Student: How can a minibinder grip a surface where nonpolar patches sit among hydroxyl groups and charges of both signs? The target is a group 1 truncated hemoglobin from Alphaproteobacteria.

Target sequence: MEKTLYIKYGSRVTSGMAECLYDRLLEDPELAPFFDGVDIDRLREHVADFLSMLTGGPNLYRGRNLREAHADFNISRDHFEKVMGHIARAATELAIEADDITTIATAIRTYEDDVVSG

Starting binder: RKLSPESRELFSEAALSVFKDIVYRGRLKSLEEALEVFEELRRRGGYSEEVEKAIEEVIRVMKENKEEFEKVF

Predicted starting complex, target first:
Amino acid sequence: MEKTLYIKYGSRVTSGMAECLYDRLLEDPELAPFFDGVDIDRLREHVADFLSMLTGGPNLYRGRNLREAHADFNISRDHFEKVMGHIARAATELAIEADDITTIATAIRTYEDDVVSG
Amino acid sequence: RKLSPESRELFSEAALSVFKDIVYRGRLKSLEEALEVFEELRRRGGYSEEVEKAIEEVIRVMKENKEEFEKVF
């Protein structure tokens, strides 16, 4: 009975989440300044790829590891928590079930030390 | 850019979902590039049986219908 989340939701849990998340992040005045001068399309690609990996799908990551991809963002632990809130809201908007959101969030937290730099 | 209704019917729902996701995320521009990417994903392996079967189906369908899928890109 273990359908992978990637198959269950398809692109909603990869590109859909990445797009909705960044729409929310850019509207958040505490987080939006981190993205000044940043190629948002590339960030969306990296986040979608990360979410694919976390949900059992293919990783298209081409030659850069996850830590290097986030090295340019000085993400504090407080900002990480705000981002986690936006992730939960984005997943809810995409009709991802609550238990599945919890699964995804738990997986993301195992990478907290790879993302938080400040 | 868009899959025609006829092309969509060539895939199971799982394979269609994987195809659309990877083509979009990878910004794949040609059938040749798509085959290269999906073959690499298959070679990596390590996915659940469900995902591996979907990848194999995408590759098979594209190879069996090359003229149709050249139009997608």

Tutor: It has to cover nonpolar atoms while giving buried polar groups partners. All structures and outcomes here are computer predictions, with nothing measured in a lab. Each variant is compared with the parent, the best binder so far.

Student: What does F38L do? Binder F38, in helix 3, has no stable target contact.

Tutor: Predicted affinity decreases sharply. Leucine makes no contact either, but binder Y24 leaves target S15, and binder R25 loses its hydrogen bond to the backbone of target P58. Phenylalanine may support the binding face from within.

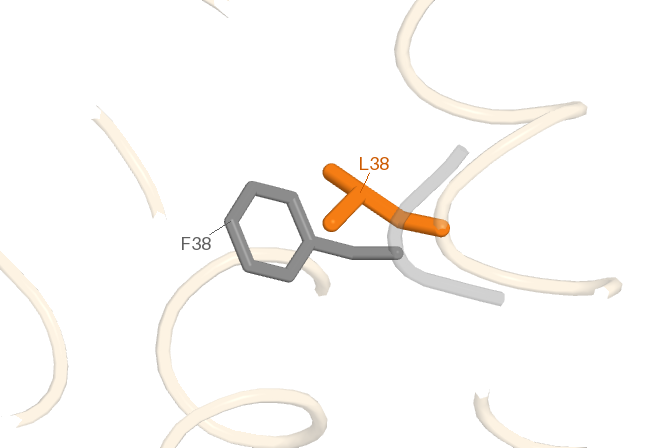
F38L, with no target residue near enough to draw; close-ups show old side chains gray, new ones orange and target residues blue. In every panel, a dashed line is a polar contact in that particular model; the description keeps to bonds found in a majority of the models.

Student: And G26A, where the helix 2 glycine grazes target L60 and R62?

Tutor: This is expected to be a stronger binder and becomes the parent. Alanine only brushes target L60, but binder R25 now rests against that leucine. Alanine's preference for helices may steady this segment.

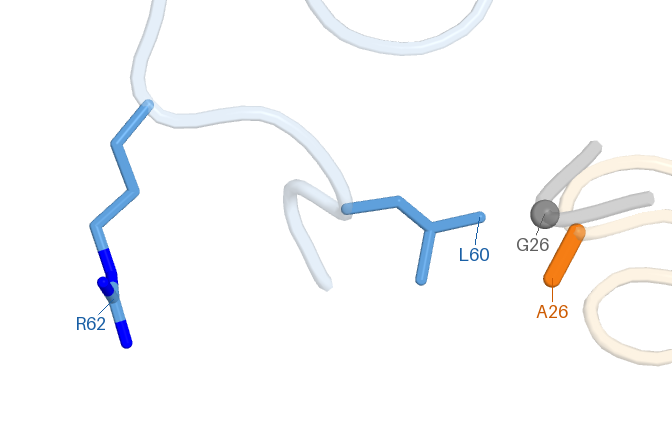
G26A beside target L60 and R62.

Student: What about D21E/Y24W, in helix 2? D21 hydrogen-bonds to target Y6 and T14 and touches S11; Y24 lies against target S15 and hydrogen-bonds to E19.

Tutor: The modelled interaction gets much weaker, with no reliable placement. A longer acid may overshoot its partners, or tryptophan may crowd the site.

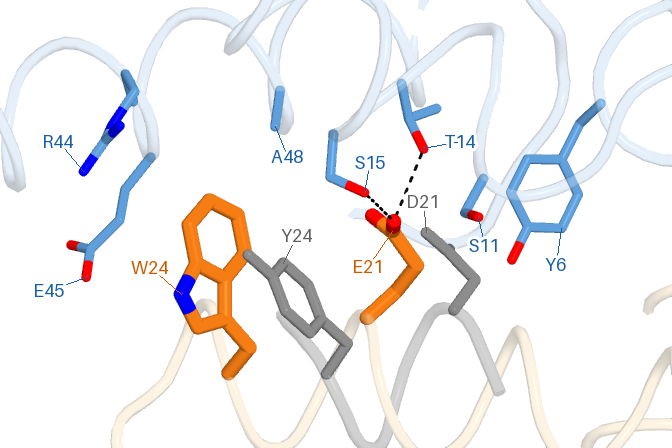
D21E/Y24W near target Y6, S11, T14 and S15.

Student: Next is A14P/S48P. Helix 2's A14 contacts target I7, and loop residue S48 skims target T4.

Tutor: Predicted affinity increases, and both edits are kept. P14 retains the contact with target I7, while P48 settles against target T4 and G56. Proline adds nonpolar surface and stiffens the backbone, though either edit could be responsible.

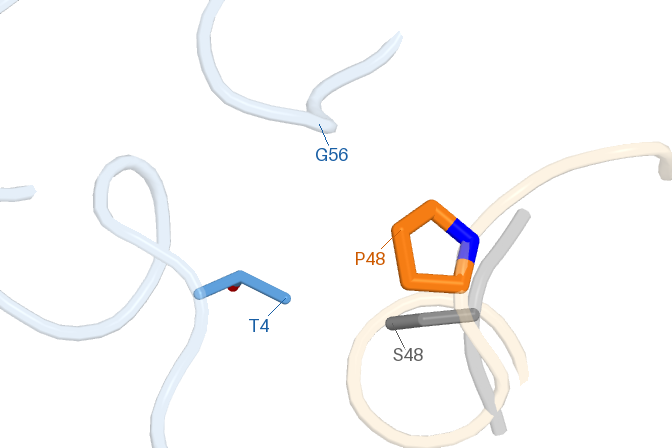
S48P with target T4 and G56.

Student: And V18P/R44Q? V18 rests on target Y6. R44, in helix 3, hydrogen-bonds to the backbone of target N59 and lies against the similarly charged R62.

Tutor: The pair is predicted to be severely damaging, and no trustworthy complex emerges. Proline probably disrupts the middle of helix 2, and glutamine may fall short of the target backbone.

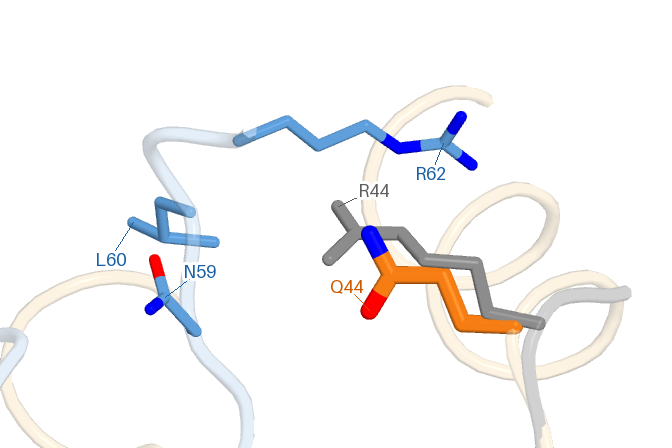
R44Q overlaid on the parent's pose, near target N59, L60 and R62.

Student: How does P14Y/V18W fare? These residues contact target I7 and Y6, respectively.

Tutor: It is expected to be a far weaker binder, with an uncertain position. Two bulky rings may not fit where compact side chains sat.

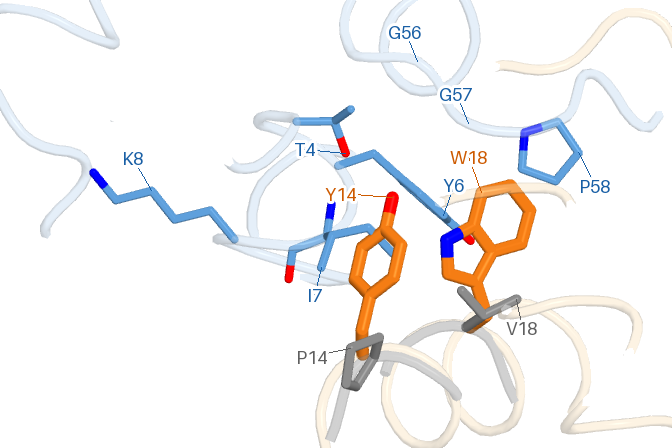
P14Y/V18W overlaid on the parent's pose, around target Y6 and I7.

Student: What of R27E/E50S? Loop residue R27 forms a salt bridge with target E45. E50, in helix 4, touches target K3 and hydrogen-bonds to the T4 backbone.

Tutor: Predicted affinity decreases greatly. E27 puts a negative charge near target E45, and S50 only grazes target T4 and I7. Repulsion and the lost hydrogen bond could both contribute.

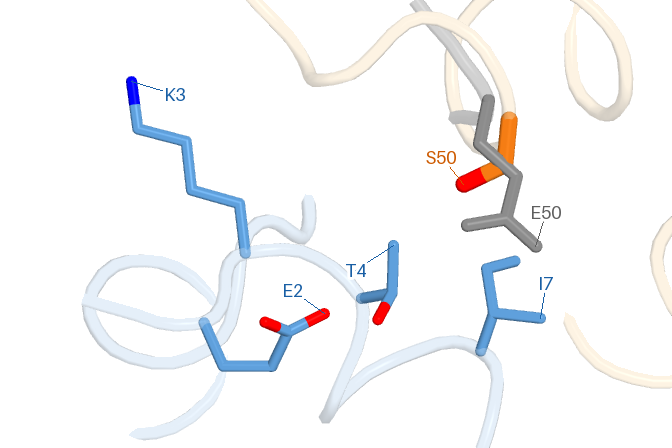
E50S near target K3, T4 and I7.

Student: And E40L/E50L? E40, in helix 3, makes a salt bridge with target R62, and E50 has those K3 and T4 contacts.

Tutor: The modelled interaction gets weaker. L40 hardly reaches target R62, while L50 leans on target I7. That nonpolar contact apparently cannot repay the lost polar ones.

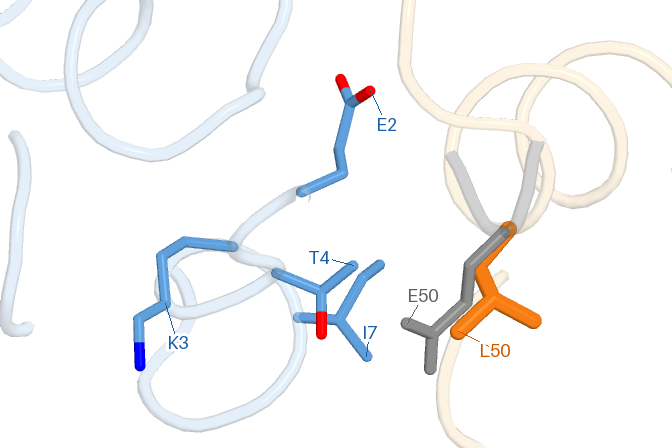
E50L near target K3, T4 and I7.

Student: What happens with R27F/E40Q, at the residues bridging to target E45 and R62?

Tutor: It is expected to be a much weaker binder, without a dependable pose. Neither replacement is charged, so losing both salt bridges is a plausible cause.

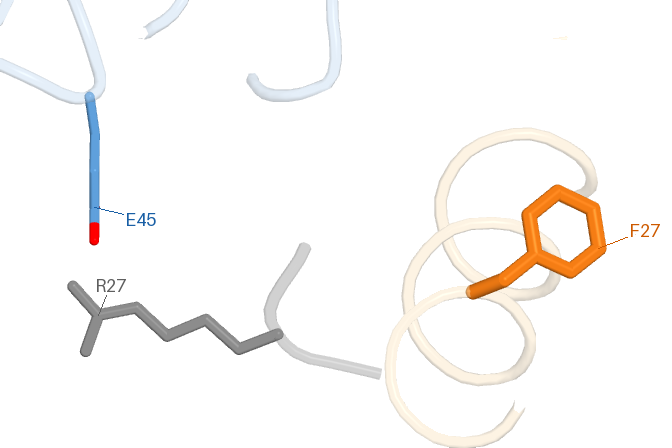
R27F overlaid on the parent's pose, beside target E45.

Student: And I22D/E50D? I22, in helix 2, sits against target P58 and L60, while E50 meets target K3 and T4.

Tutor: These edits are predicted to be very damaging, leaving the placement unresolved. Burying aspartate against a nonpolar patch is probably costly, and the shorter acid at 50 may also lack reach.

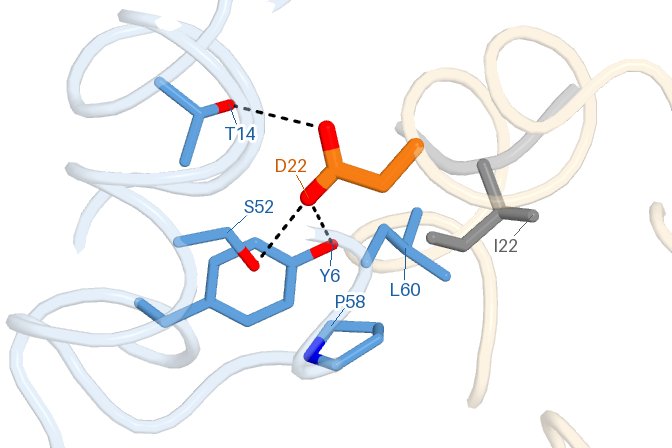
I22D near target Y6, P58 and L60.

Student: What about V51I/A54S, in helix 4? V51 contacts target I7, which A54 just brushes.

Tutor: Predicted affinity decreases. I51 reaches target Y6, I7 and P58, but S54 has no lasting contact, and binder D21 slips off target S11. Isoleucine's bulk might shift the fit, or serine might weaken the helix.

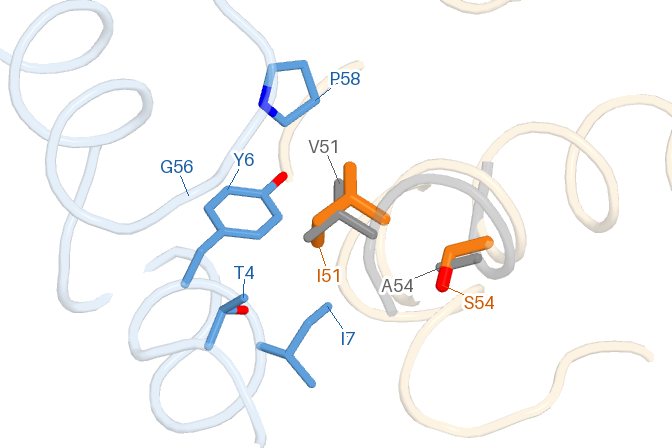
V51I/A54S near target Y6, I7 and P58.

Student: Then D21L/R27P, at the partners of target Y6 and T14 and of target E45?

Tutor: The modelled interaction gets far weaker, and no credible arrangement appears. Leucine cannot hydrogen-bond to those hydroxyls, and proline cannot form the salt bridge, so either could explain it.

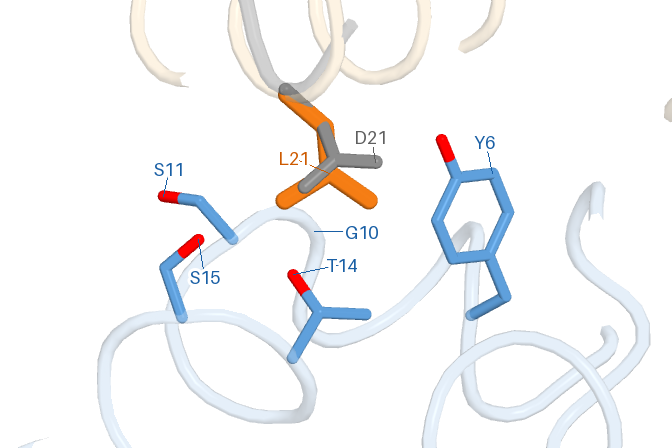
D21L overlaid on the parent's pose, near target Y6, S11 and T14.

Student: And Y24L alone, where tyrosine touches target S15 and hydrogen-bonds to E19?

Tutor: It is predicted to be tolerated, with no gain, so the parent stays. Leucine only skims target S15, which suggests the hydrogen bond is dispensable.

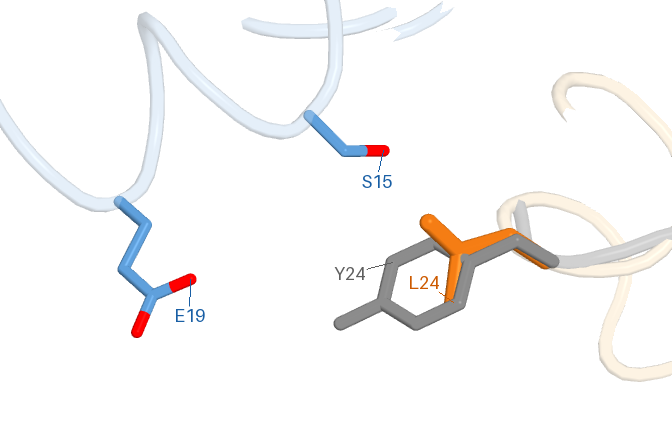
Y24L with target S15 and E19.

Student: What does S17V/A26G do? S17, in helix 2, lightly touches target Y6, I7 and G10, and A26 grazes target L60.

Tutor: Predicted affinity is about the same, and neither edit is kept. V17 rests on target I7, while binder D21 and R25 lose contact with target S11 and L60, respectively. Valine may offset the return to glycine.

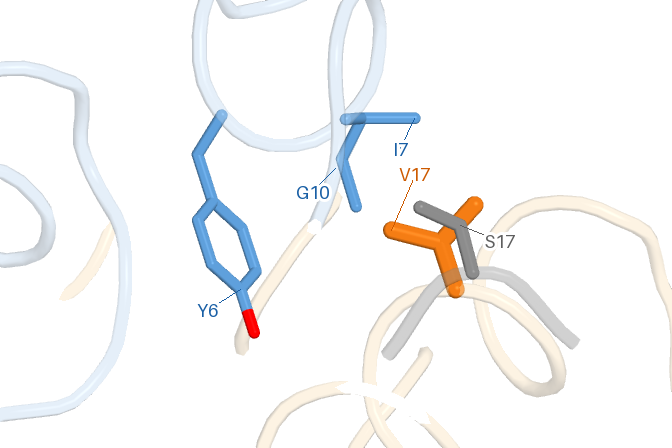
S17V near target Y6, I7 and G10.

Student: And S17I/Y47W? S17 has those light contacts, and loop residue Y47 lies on target P58.

Tutor: The pair is predicted to be advantageous and forms the new parent. I17 meets target I7, W47 covers target P58 and N59, and binder R44 gains another hydrogen bond to N59. Binder D21 and R25 again leave target S11 and L60. Broader nonpolar coverage probably helps, but neither edit is isolated.

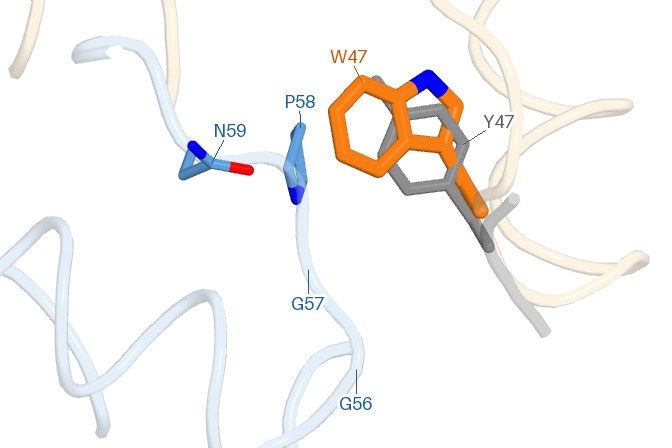
Y47W with target P58 and N59.

Student: What about K53E, at a helix 4 position with no consistent target contact?

Tutor: The modelled interaction is essentially unchanged. Glutamate also stays off the target, which probably makes the charge reversal harmless.

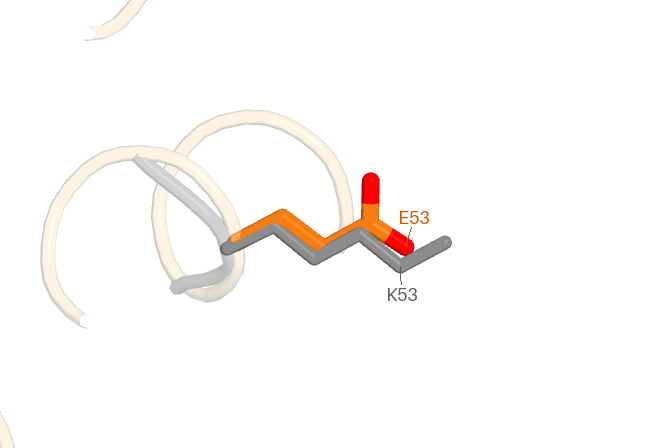
K53E, with no target residue near enough to draw.

Student: And F11L/V61K, in a loop and helix 4, both off the interface?

Tutor: It is expected to bind about as well as the parent. Neither replacement engages the target, and binder E50 loses its contact with target K3 at no evident cost.

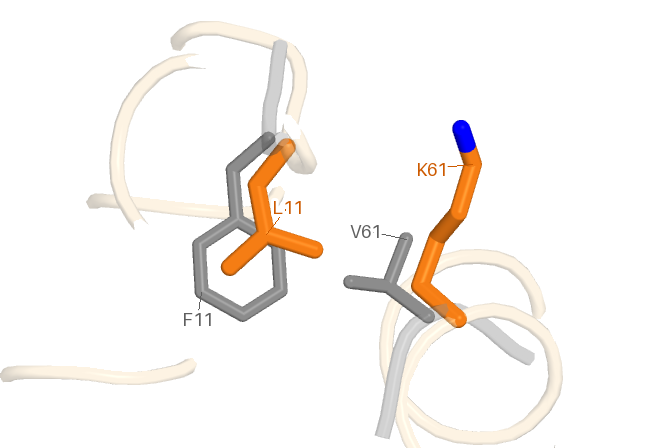
F11L/V61K, with no target residue in drawing range.

Student: How about K2R, at a loop position that keeps no target contact?

Tutor: Predicted affinity holds level. Arginine preserves the charge and finds no partner, while binder E50 again leaves target K3.

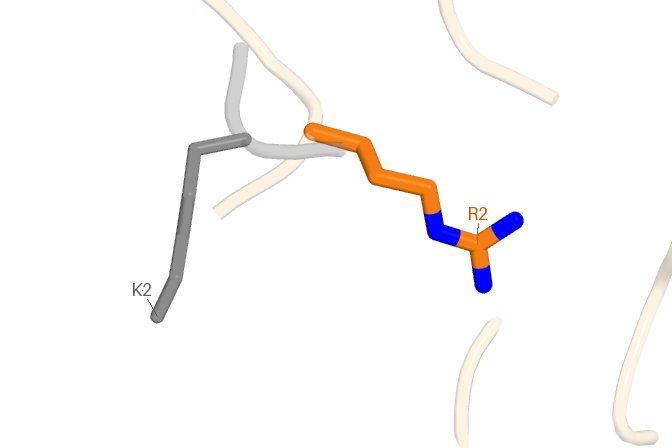
K2R, with no target residue close enough to show.

Student: And K63R/N65H, in helix 4 and the following loop, both clear of the target?

Tutor: These are predicted to be tolerated, without benefit. Both stay off the interface, and binder E50 parts from target K3 here too. None of the edits since S17I/Y47W is kept.

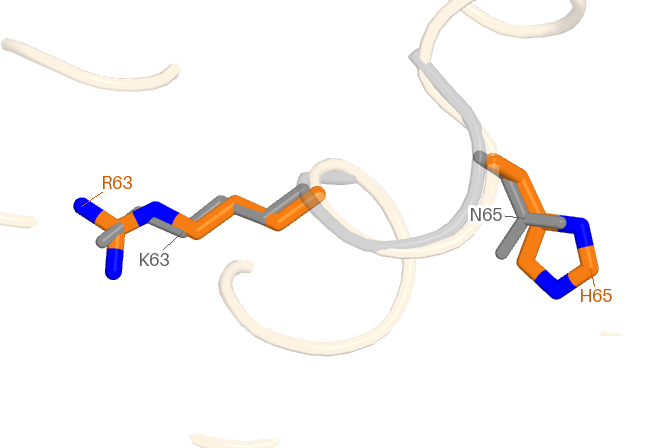
K63R/N65H, with no target residue near enough to draw.

Student: Which design is best overall?

Tutor: The one carrying A14P/S17I/G26A/Y47W/S48P. It is expected to be a much stronger binder than the start, and its interface is modelled with confidence.

Final binder: RKLSPESRELFSEPALIVFKDIVYRARLKSLEEALEVFEELRRRGGWPEEVEKAIEEVIRVMKENKEEFEKVF

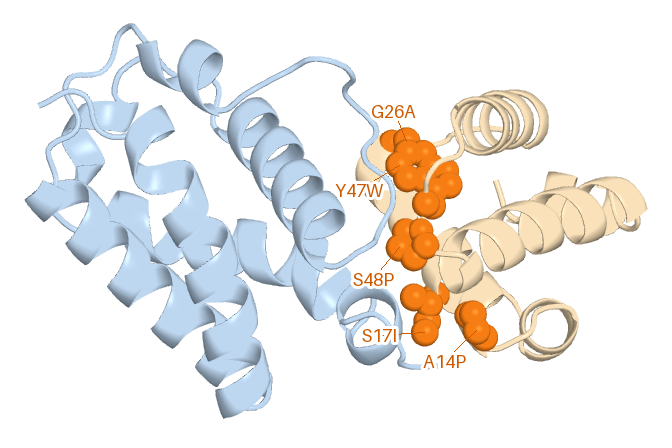
The final complex, with the target pale blue, the binder pale orange and side chains changed from the start as orange spheres.

Student: What does this target want from a binder?

Tutor: The predictions favor nonpolar coverage of two patches. Target Y6 and I7 take binder P14, I17, V18 and V51, while the target's P58 to L60 loop takes binder I22, L41 and W47. Binder P48 covers target T4 and G56, and F38 and A26 seem to help indirectly.

Around these, the predictions favor matched polar partners: binder D21 for target Y6 and T14, R27 for target E45, E40 for target R62, R44 for target N59, and glutamate at 50 near target K3. Binder R25, never edited, pairs with target D49 and S52. Position 24 accepts tyrosine or leucine.

They argue against shrinking F38 and, less certainly because those edits come in pairs, against large rings at 14 and 18, proline at 18, an acid at 22 or 27, and removing the charged partners.